The target is the probable RNA polymerase sigma-H factor from Lentisphaera.

Target sequence: MFTTRRTLLQKLNMGSQVAWDDFDQTYRKLILLRGRDRGLSNDELDDLVQIVLINIFKSNSIFKYDGSKGRFRDYLKTIIDRRSFDLIRKRKNALESLNELGDKGIVLSSDDHEVAEKHWEEEWQKHLLEQAIEYISAEVQPQSITIFRMLAQDHMAPEQVAEELDINVDAVYVVKHRMMKRIKPVLKQLDN

Starting binder sequence: MSYEELIKKFFSLADELKEYSKKGDKKGIKETLEEIEEVYSEMPDEAQNAFLHILYIRLKKEYQ

Predicted structure:
């Protein structure tokens, strides 16, 4: 299967296998989650990932600046939503009754729509935090990473972290402060 | 060099880095990683989108 994907990249002249694989690794979960929230079946979700990757590497977006901070997240969501809609439309065409398929399988209720948007925002924020922690991990002590993950990802109180790790709570607060200073500019950079 | 050309060179170097890693060629890894750093530093801020940033970080972390 890897050979087949490499052959597709070569035929499409879409660049690096390393870049393709890294994009897939980085964004696959977000793509799948959003596609599922948009109503895709499991088979369609597998297709969606490939379609999004082809769209990203074939279009000018990777090779051109899109002009605003956070624009990549909006651009990615828009591509996922558009390709998801295309797959639903393909599903309806395959059922051979365009009139019966009107808006029945495409439109989420307003409550489902609001939940899906909140879900995207939450997962995007989790994604950014993980990438930012990964970014700074080579520059800080491993215990600082452990402490910060417990605070920021596991949502533990500083006193709980101190007890769990058998360290002074003052040390936890010092790490929190230092890590926040390092993380904030990286989060802004990665959310471009 | 245009930033499109810089991005294409960056991608080509990323593949080259992986090939040197497969061979265990430490000198090739070091030299290729230095070229990657140079190319990335030449990119204007506009070209350094979220995806390219993440890829660059991972290459540095994995192959240093």
């Amino acid at each position: 299967m890897f050979t087949t994907r490499r052959t597709l990249l070569q035929k499409l002249n879409m660049g690096s296998q390393v870049a393709w694989d890294d994009f897939d690794q980085t964004y696959r979960k977000l793509i799948l989650l959003r596609g599922r929230d948009r109503g895709l079946s499991n088979d369609e979700l597998d297709d969606l990932v490939q379609i999004v990757l082809i769209n990203i590497f074939k279009s000018n977006s990777i090779f051109k600046y899109d002009g605003s901070k956070g624009r990549f997240r909006d651009y990615l969501k828009t591509i996922i939503d558009r390709r998801s809609f295309d797959l639903i439309r393909k599903r309806k065409n395959a059922l051979e009754s365009l009139n019966e398929l009107g808006d029945k399988g495409i439109v989420l209720s307003s409550d489902d729509h609001e939940v899906a948007e909140k879900h995207w925002e939450e997962e995007w924020q989790k994604h950014l935090l993980e990438q930012a922690i990964e970014y700074i991990s080579a520059e800080v002590q491993p215990q600082s990473i452990t402490i910060f993950r417990m605070l920021a990802q596991d949502h533990m109180a500083p006193e709980q972290v101190a007890e769990e790790l058998d360290i002074n709570v003052d040390a936890v607060y010092v790490v929190k402060h230092r890590m926040m200073k390092r993380i904030k500019p990286v989060l802004k950079q990665l959310d471009n | 060099m245009s930033y499109e050309e810089l991005i294409k060179k960056f991608f080509s170097l990323a593949d080259e880095l992986k090939e040197y890693s497969k061979k265990g060629d430490k000198k090739g890894i070091k030299e290729t990683l230095e070229e990657i750093e140079e190319v990335y530093s030449e990119m204007p801020d506009e070209a350094q989108n979220a995806f390219l940033h993440i890829l660059y970080i991972r290459l540095k972390k994995e192959y240093q």

Nothing here was measured in a lab: the structures and the effects on binding are all computational predictions.

The first design made the mutation D15->M in the binder's first helix. D15 lay against the target's S16 and V18, hydrogen bonding to S16 and to the backbone of Q17 and V18. Computed binding fell sharply, and the starting design remained the incumbent. The mutant could not be placed on the target with confidence. Aspartate is well suited to accepting hydrogen bonds from exposed backbone NH groups at the start of a helix, a job methionine probably could not take over.

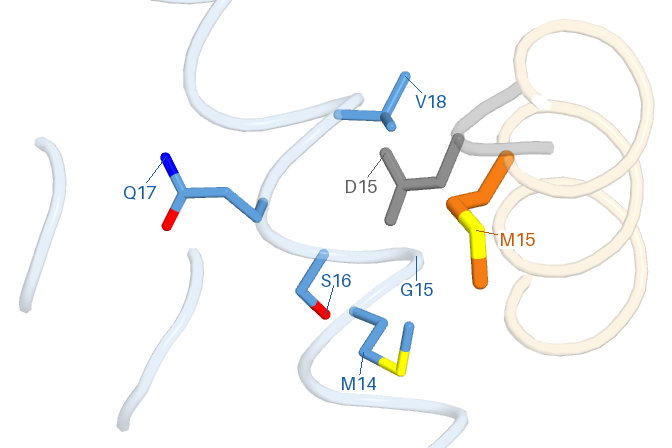
D15->M near the target's S16, Q17 and V18, with the old side chain in gray, the new one in orange and target residues in blue. Throughout, dashed lines are the polar contacts of just the one model drawn; the discussion ignores those that don't recur across predictions.

Next came A50->P in the binder's third helix, where the alanine rested on the target's F72. Computed binding stayed about level, so the incumbent was kept. Proline held on to F72 and added the target's N192, while binder F11 lost touch with target F63 and binder F51 with F72. The gain and the losses may have canceled out.

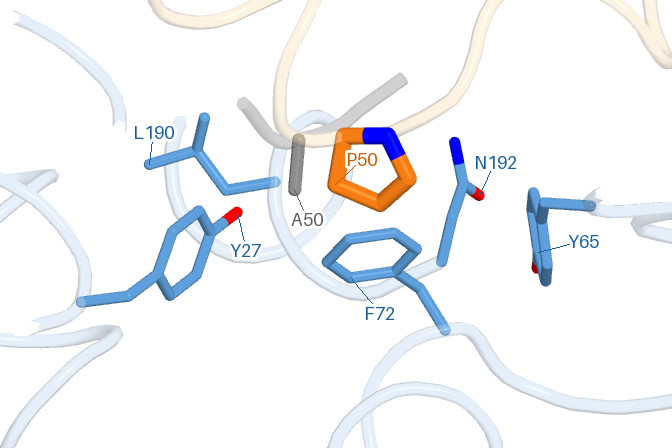
A50->P beside the target's F72, L190 and N192.

Further along that helix, I54->L replaced a residue that sat against the target's T26 and Q131. This mutation was expected to help, and the design became the incumbent. Leucine kept Q131 and traded T26 for the target's L190, although binder D15 no longer packed against V18. Leucine branches farther from the backbone than isoleucine, which perhaps suited both the helix and the reach toward a hydrophobic partner.

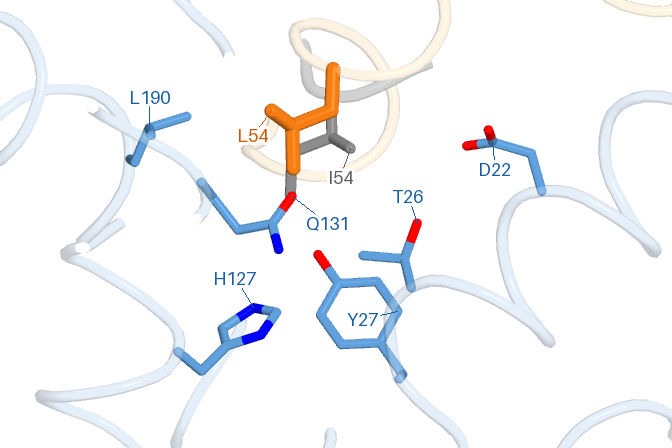
I54->L among the target's T26, Q131 and L190.

L52->Y changed a binder residue that had no lasting contact with the target. Computed binding went down, and L52 stayed. The tyrosine did reach the target's I62, touching it and hydrogen bonding to its backbone, so the new contacts did not explain the decline. The leucine may have mattered more to the binder's own packing.

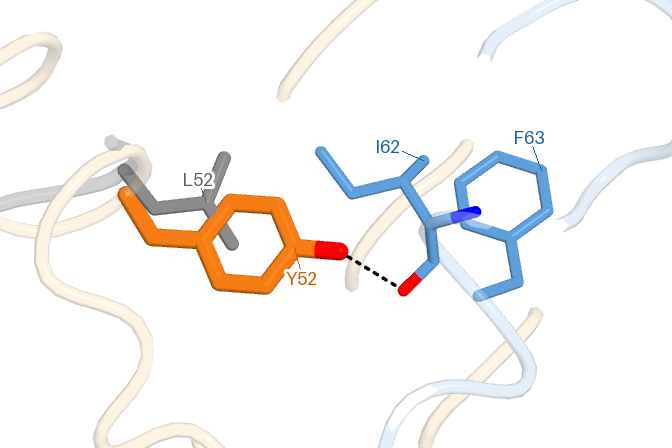
L52->Y near the target's I62 and F63.

The following design paired I7->T + A50->V. In the incumbent, I7 leaned on the target's F63 and A50 on its L190. Together the mutations were expected to hurt, and neither was kept. T7 still met F63, now joined by binder Y3, and V50 touched both F72 and L190. Threonine offers an aromatic ring less hydrophobic surface, and valine is a relatively poor helix former, but the two effects could not be separated.

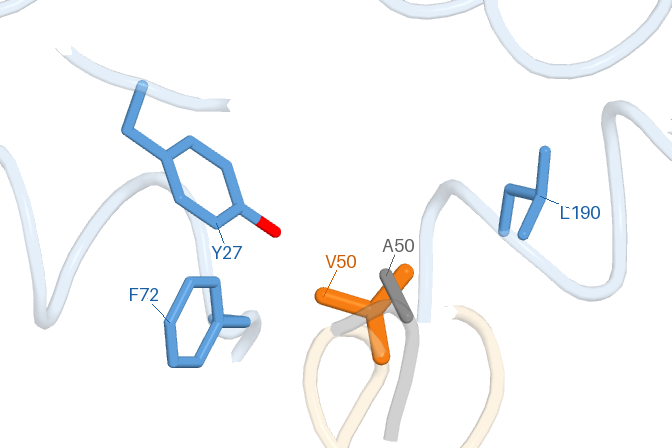
A50->V, one of the two mutations, with the target's Y27, F72 and L190.

Another pair was Q48->R + A50->P. Q48, in a binder loop, only grazed the target's N192, while A50 lay against L190. Computed binding went up, and both mutations passed into the incumbent. R48 found no regular partner, P50 settled against the target's F72 and N192, and binder F11 lost its contact with F63. Proline often fits the first turn of a helix, and arginine might have complemented nearby acidic residues from a distance. Still, proline alone had made little difference before L54 was present, so neither mutation could be given the credit.

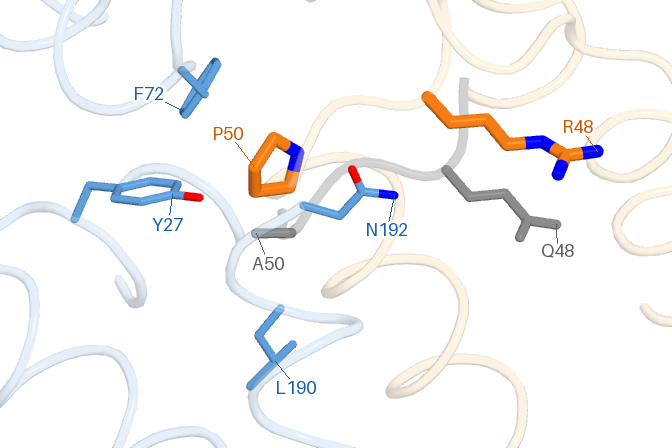
Q48->R + A50->P with the target's F72, L190 and N192.

L59->K put a charge on the third helix, at a position that just brushed the target's V18. The mutation was expected to hurt badly and was dropped. Lysine brushed V18 in much the same way, leaving no explanation at the interface. One possibility was that L59 belonged to the binder's hydrophobic core, where a charge would be costly.

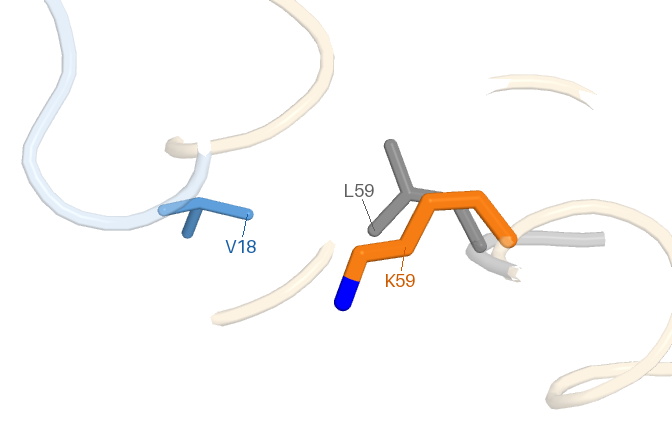
L59->K near the target's V18.

At the binder's C-terminus, Q64->G removed a side chain with no consistent target partner. Computed binding hardly moved, and the incumbent stood. Glycine made no steady contact either, so this end of the chain seemed to have little say in the interaction.

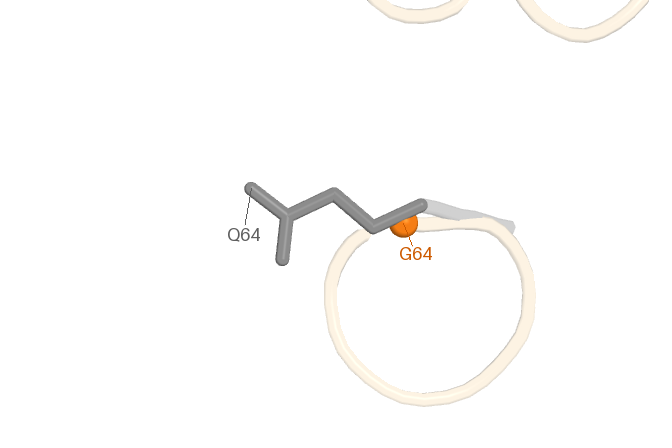
Q64->G, with no target residue close enough to be drawn.

N49->L altered the loop leading into the third helix, where the asparagine nestled against the target's Y65 and F72. Computed binding declined, so N49 was retained. Leucine kept Y65 but exchanged F72 for the target's I62. A hydrophobic residue might seem a natural match for these neighbors, but asparagine often caps the start of a helix, and losing such a cap could have unsettled the loop.

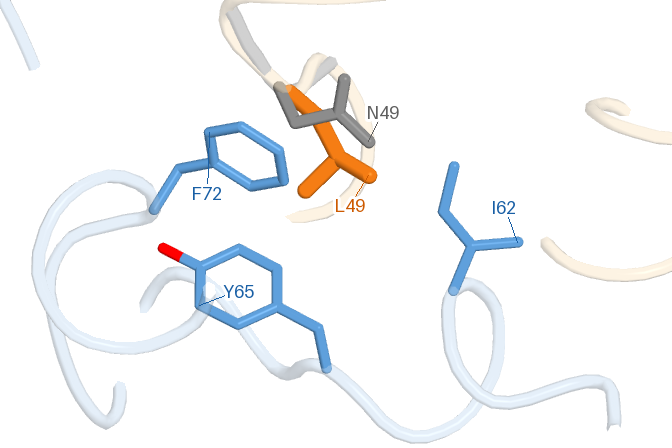
N49->L among the target's I62, Y65 and F72.

With L55->F, an aromatic ring replaced a leucine that fitted against the target's A19 and D22. The swap was expected to hurt and was not adopted. Phenylalanine kept both contacts and added the target's V18, and binder F11 regained F63. Despite touching more, the rigid ring was probably too bulky for the space between the helices.

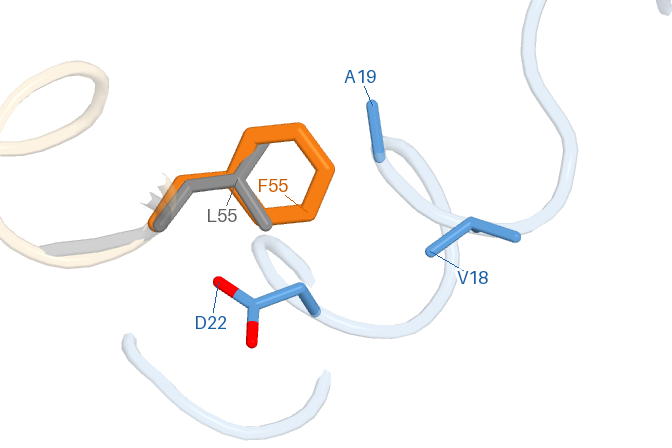
L55->F against the target's V18, A19 and D22.

L55->W then tested tryptophan in place of the same leucine, next to the target's A19 and D22. Computed binding dropped steeply, and leucine stayed. No reliable bound arrangement emerged, so there were no contacts to read. The trend from leucine through phenylalanine to tryptophan suggested a size limit at this position.

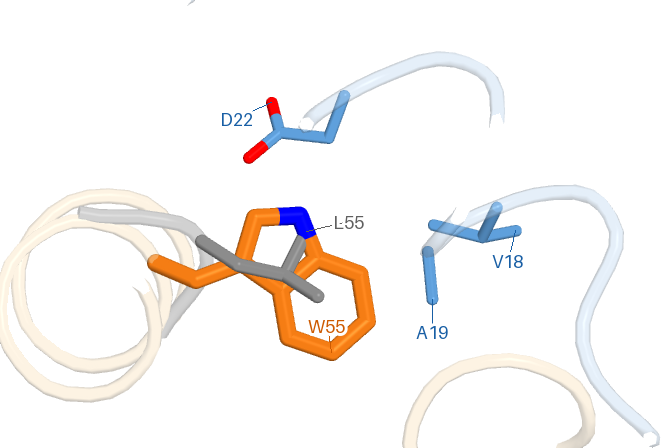
L55->W with the target's V18, A19 and D22.

P50->I exchanged the proline that bore on the target's F72 and N192. This was expected to hurt, and the incumbent kept its proline. Isoleucine touched F72 and L190 instead. Around the target's F63, binder Y3 and F11 gained contact while E4 lost it. Like the valine tried earlier, isoleucine branches close to the backbone, and it may have fitted here less comfortably than compact alanine or proline.

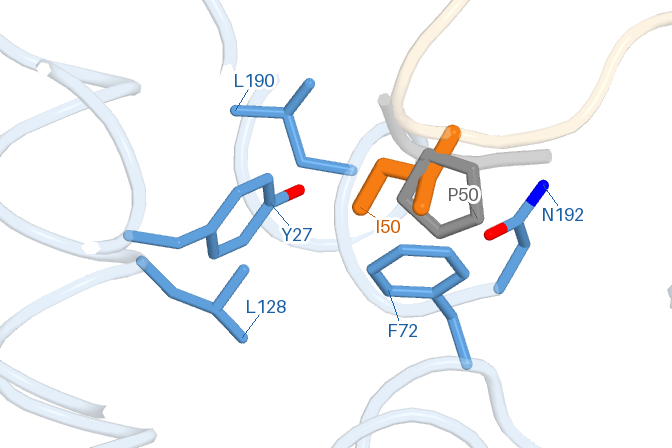
P50->I beside the target's F72, L190 and N192.

H53->I replaced a histidine on the third helix that both touched and hydrogen bonded to the target's Q189. Computed binding rose, making this design the new incumbent. Isoleucine gave up the hydrogen bond but packed against the target's Y135, Q189 and L190. Elsewhere, binder Y3 came to rest on target D66 and hydrogen bonded to it, and binder F11 returned to F63. Covering the hydrophobic surface of Y135 and L190 was probably worth more than the polar link to Q189.

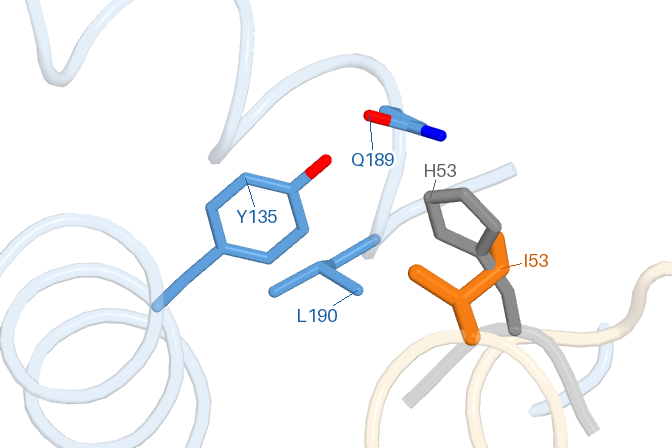
H53->I among the target's Y135, Q189 and L190.

Back on the first helix, E19->Y changed a residue with no persistent target contact. Computed binding was essentially unchanged, and the mutation was left behind. Tyrosine found no stable partner either. Binder Y3 lost its hydrogen bond to the target's D66, which hinted that this bond was not critical.

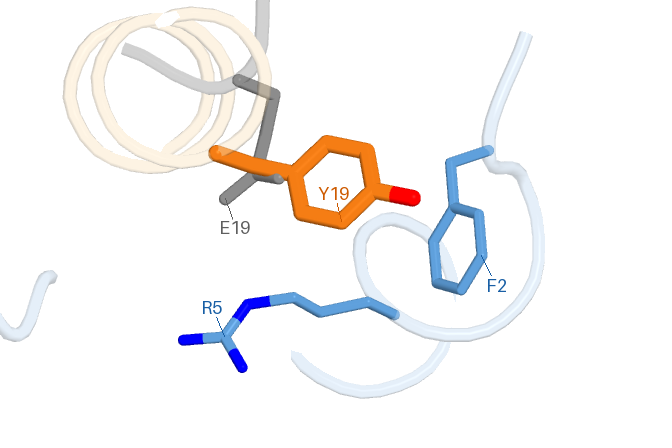
E19->Y with the target's F2 and R5.

L54->Y revisited the leucine lying against the target's Q131 and L190. The mutation was expected to do substantial harm, so L54 remained. Tyrosine kept both neighbors, added the target's T26 and Y27, and hydrogen bonded to its H127. Meanwhile binder Y3 came away from D66, and binder P50 from L190. The large polar ring may have wedged into a site better sized for leucine, shifting the rest of the binder.

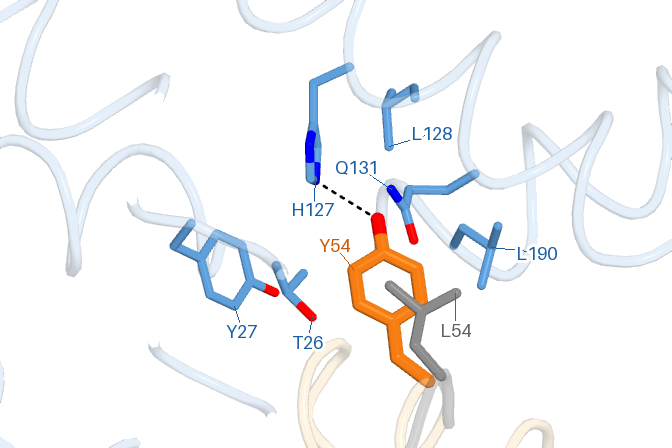
L54->Y surrounded by the target's T26, Y27, H127, Q131 and L190.

The best design overall carried Q48->R + A50->P + H53->I + I54->L. Its computed binding was far above that of the start, and its interface was predicted with confidence.

Final binder sequence: MSYEELIKKFFSLADELKEYSKKGDKKGIKETLEEIEEVYSEMPDEARNPFLILLYIRLKKEYQ

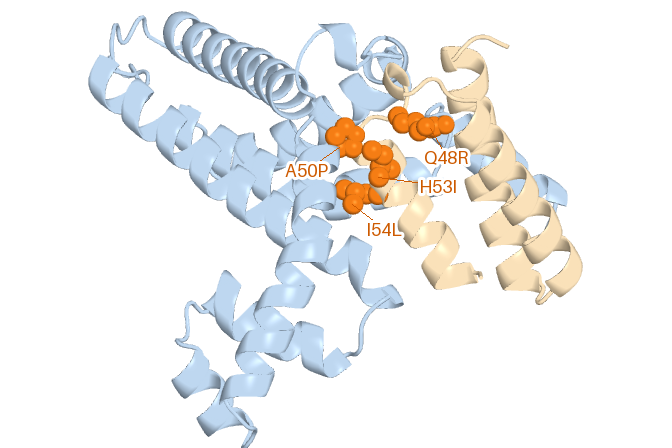
The final complex, with the target in pale blue, the binder in pale orange and the side chains that differ from the start as orange spheres.

For this target, the predictions favored a third helix with hydrophobic side chains of moderate size: I53 against the target's Y135 and L190, L54 against Q131 and L190, and L55 against A19 and D22. Ahead of them, N49 and a compact P50 were preferred beside the target's F72, with R48 carried along in an unresolved role. On the first helix, the predictions favored keeping aspartate at 15 to hydrogen bond with the target's S16 to V18 stretch.

Other binder residues carried much of the modeled interface but were never mutated. F11 and F51 supplied aromatic packing around the target's A19 and F57, and I57 covered Y135. R58 formed salt bridges with the target's D22 and E134, while K61 hydrogen bonded to S137.

The predictions argued against aromatic rings at binder positions 52, 54 and 55, lysine at 59, leucine at 49 and isoleucine at 50, while 19 and 64 tolerated the substitutions tried. Several designs touched more of the target and still lost computed binding, so what the predictions appeared to reward was a side chain whose size and chemistry suited its site.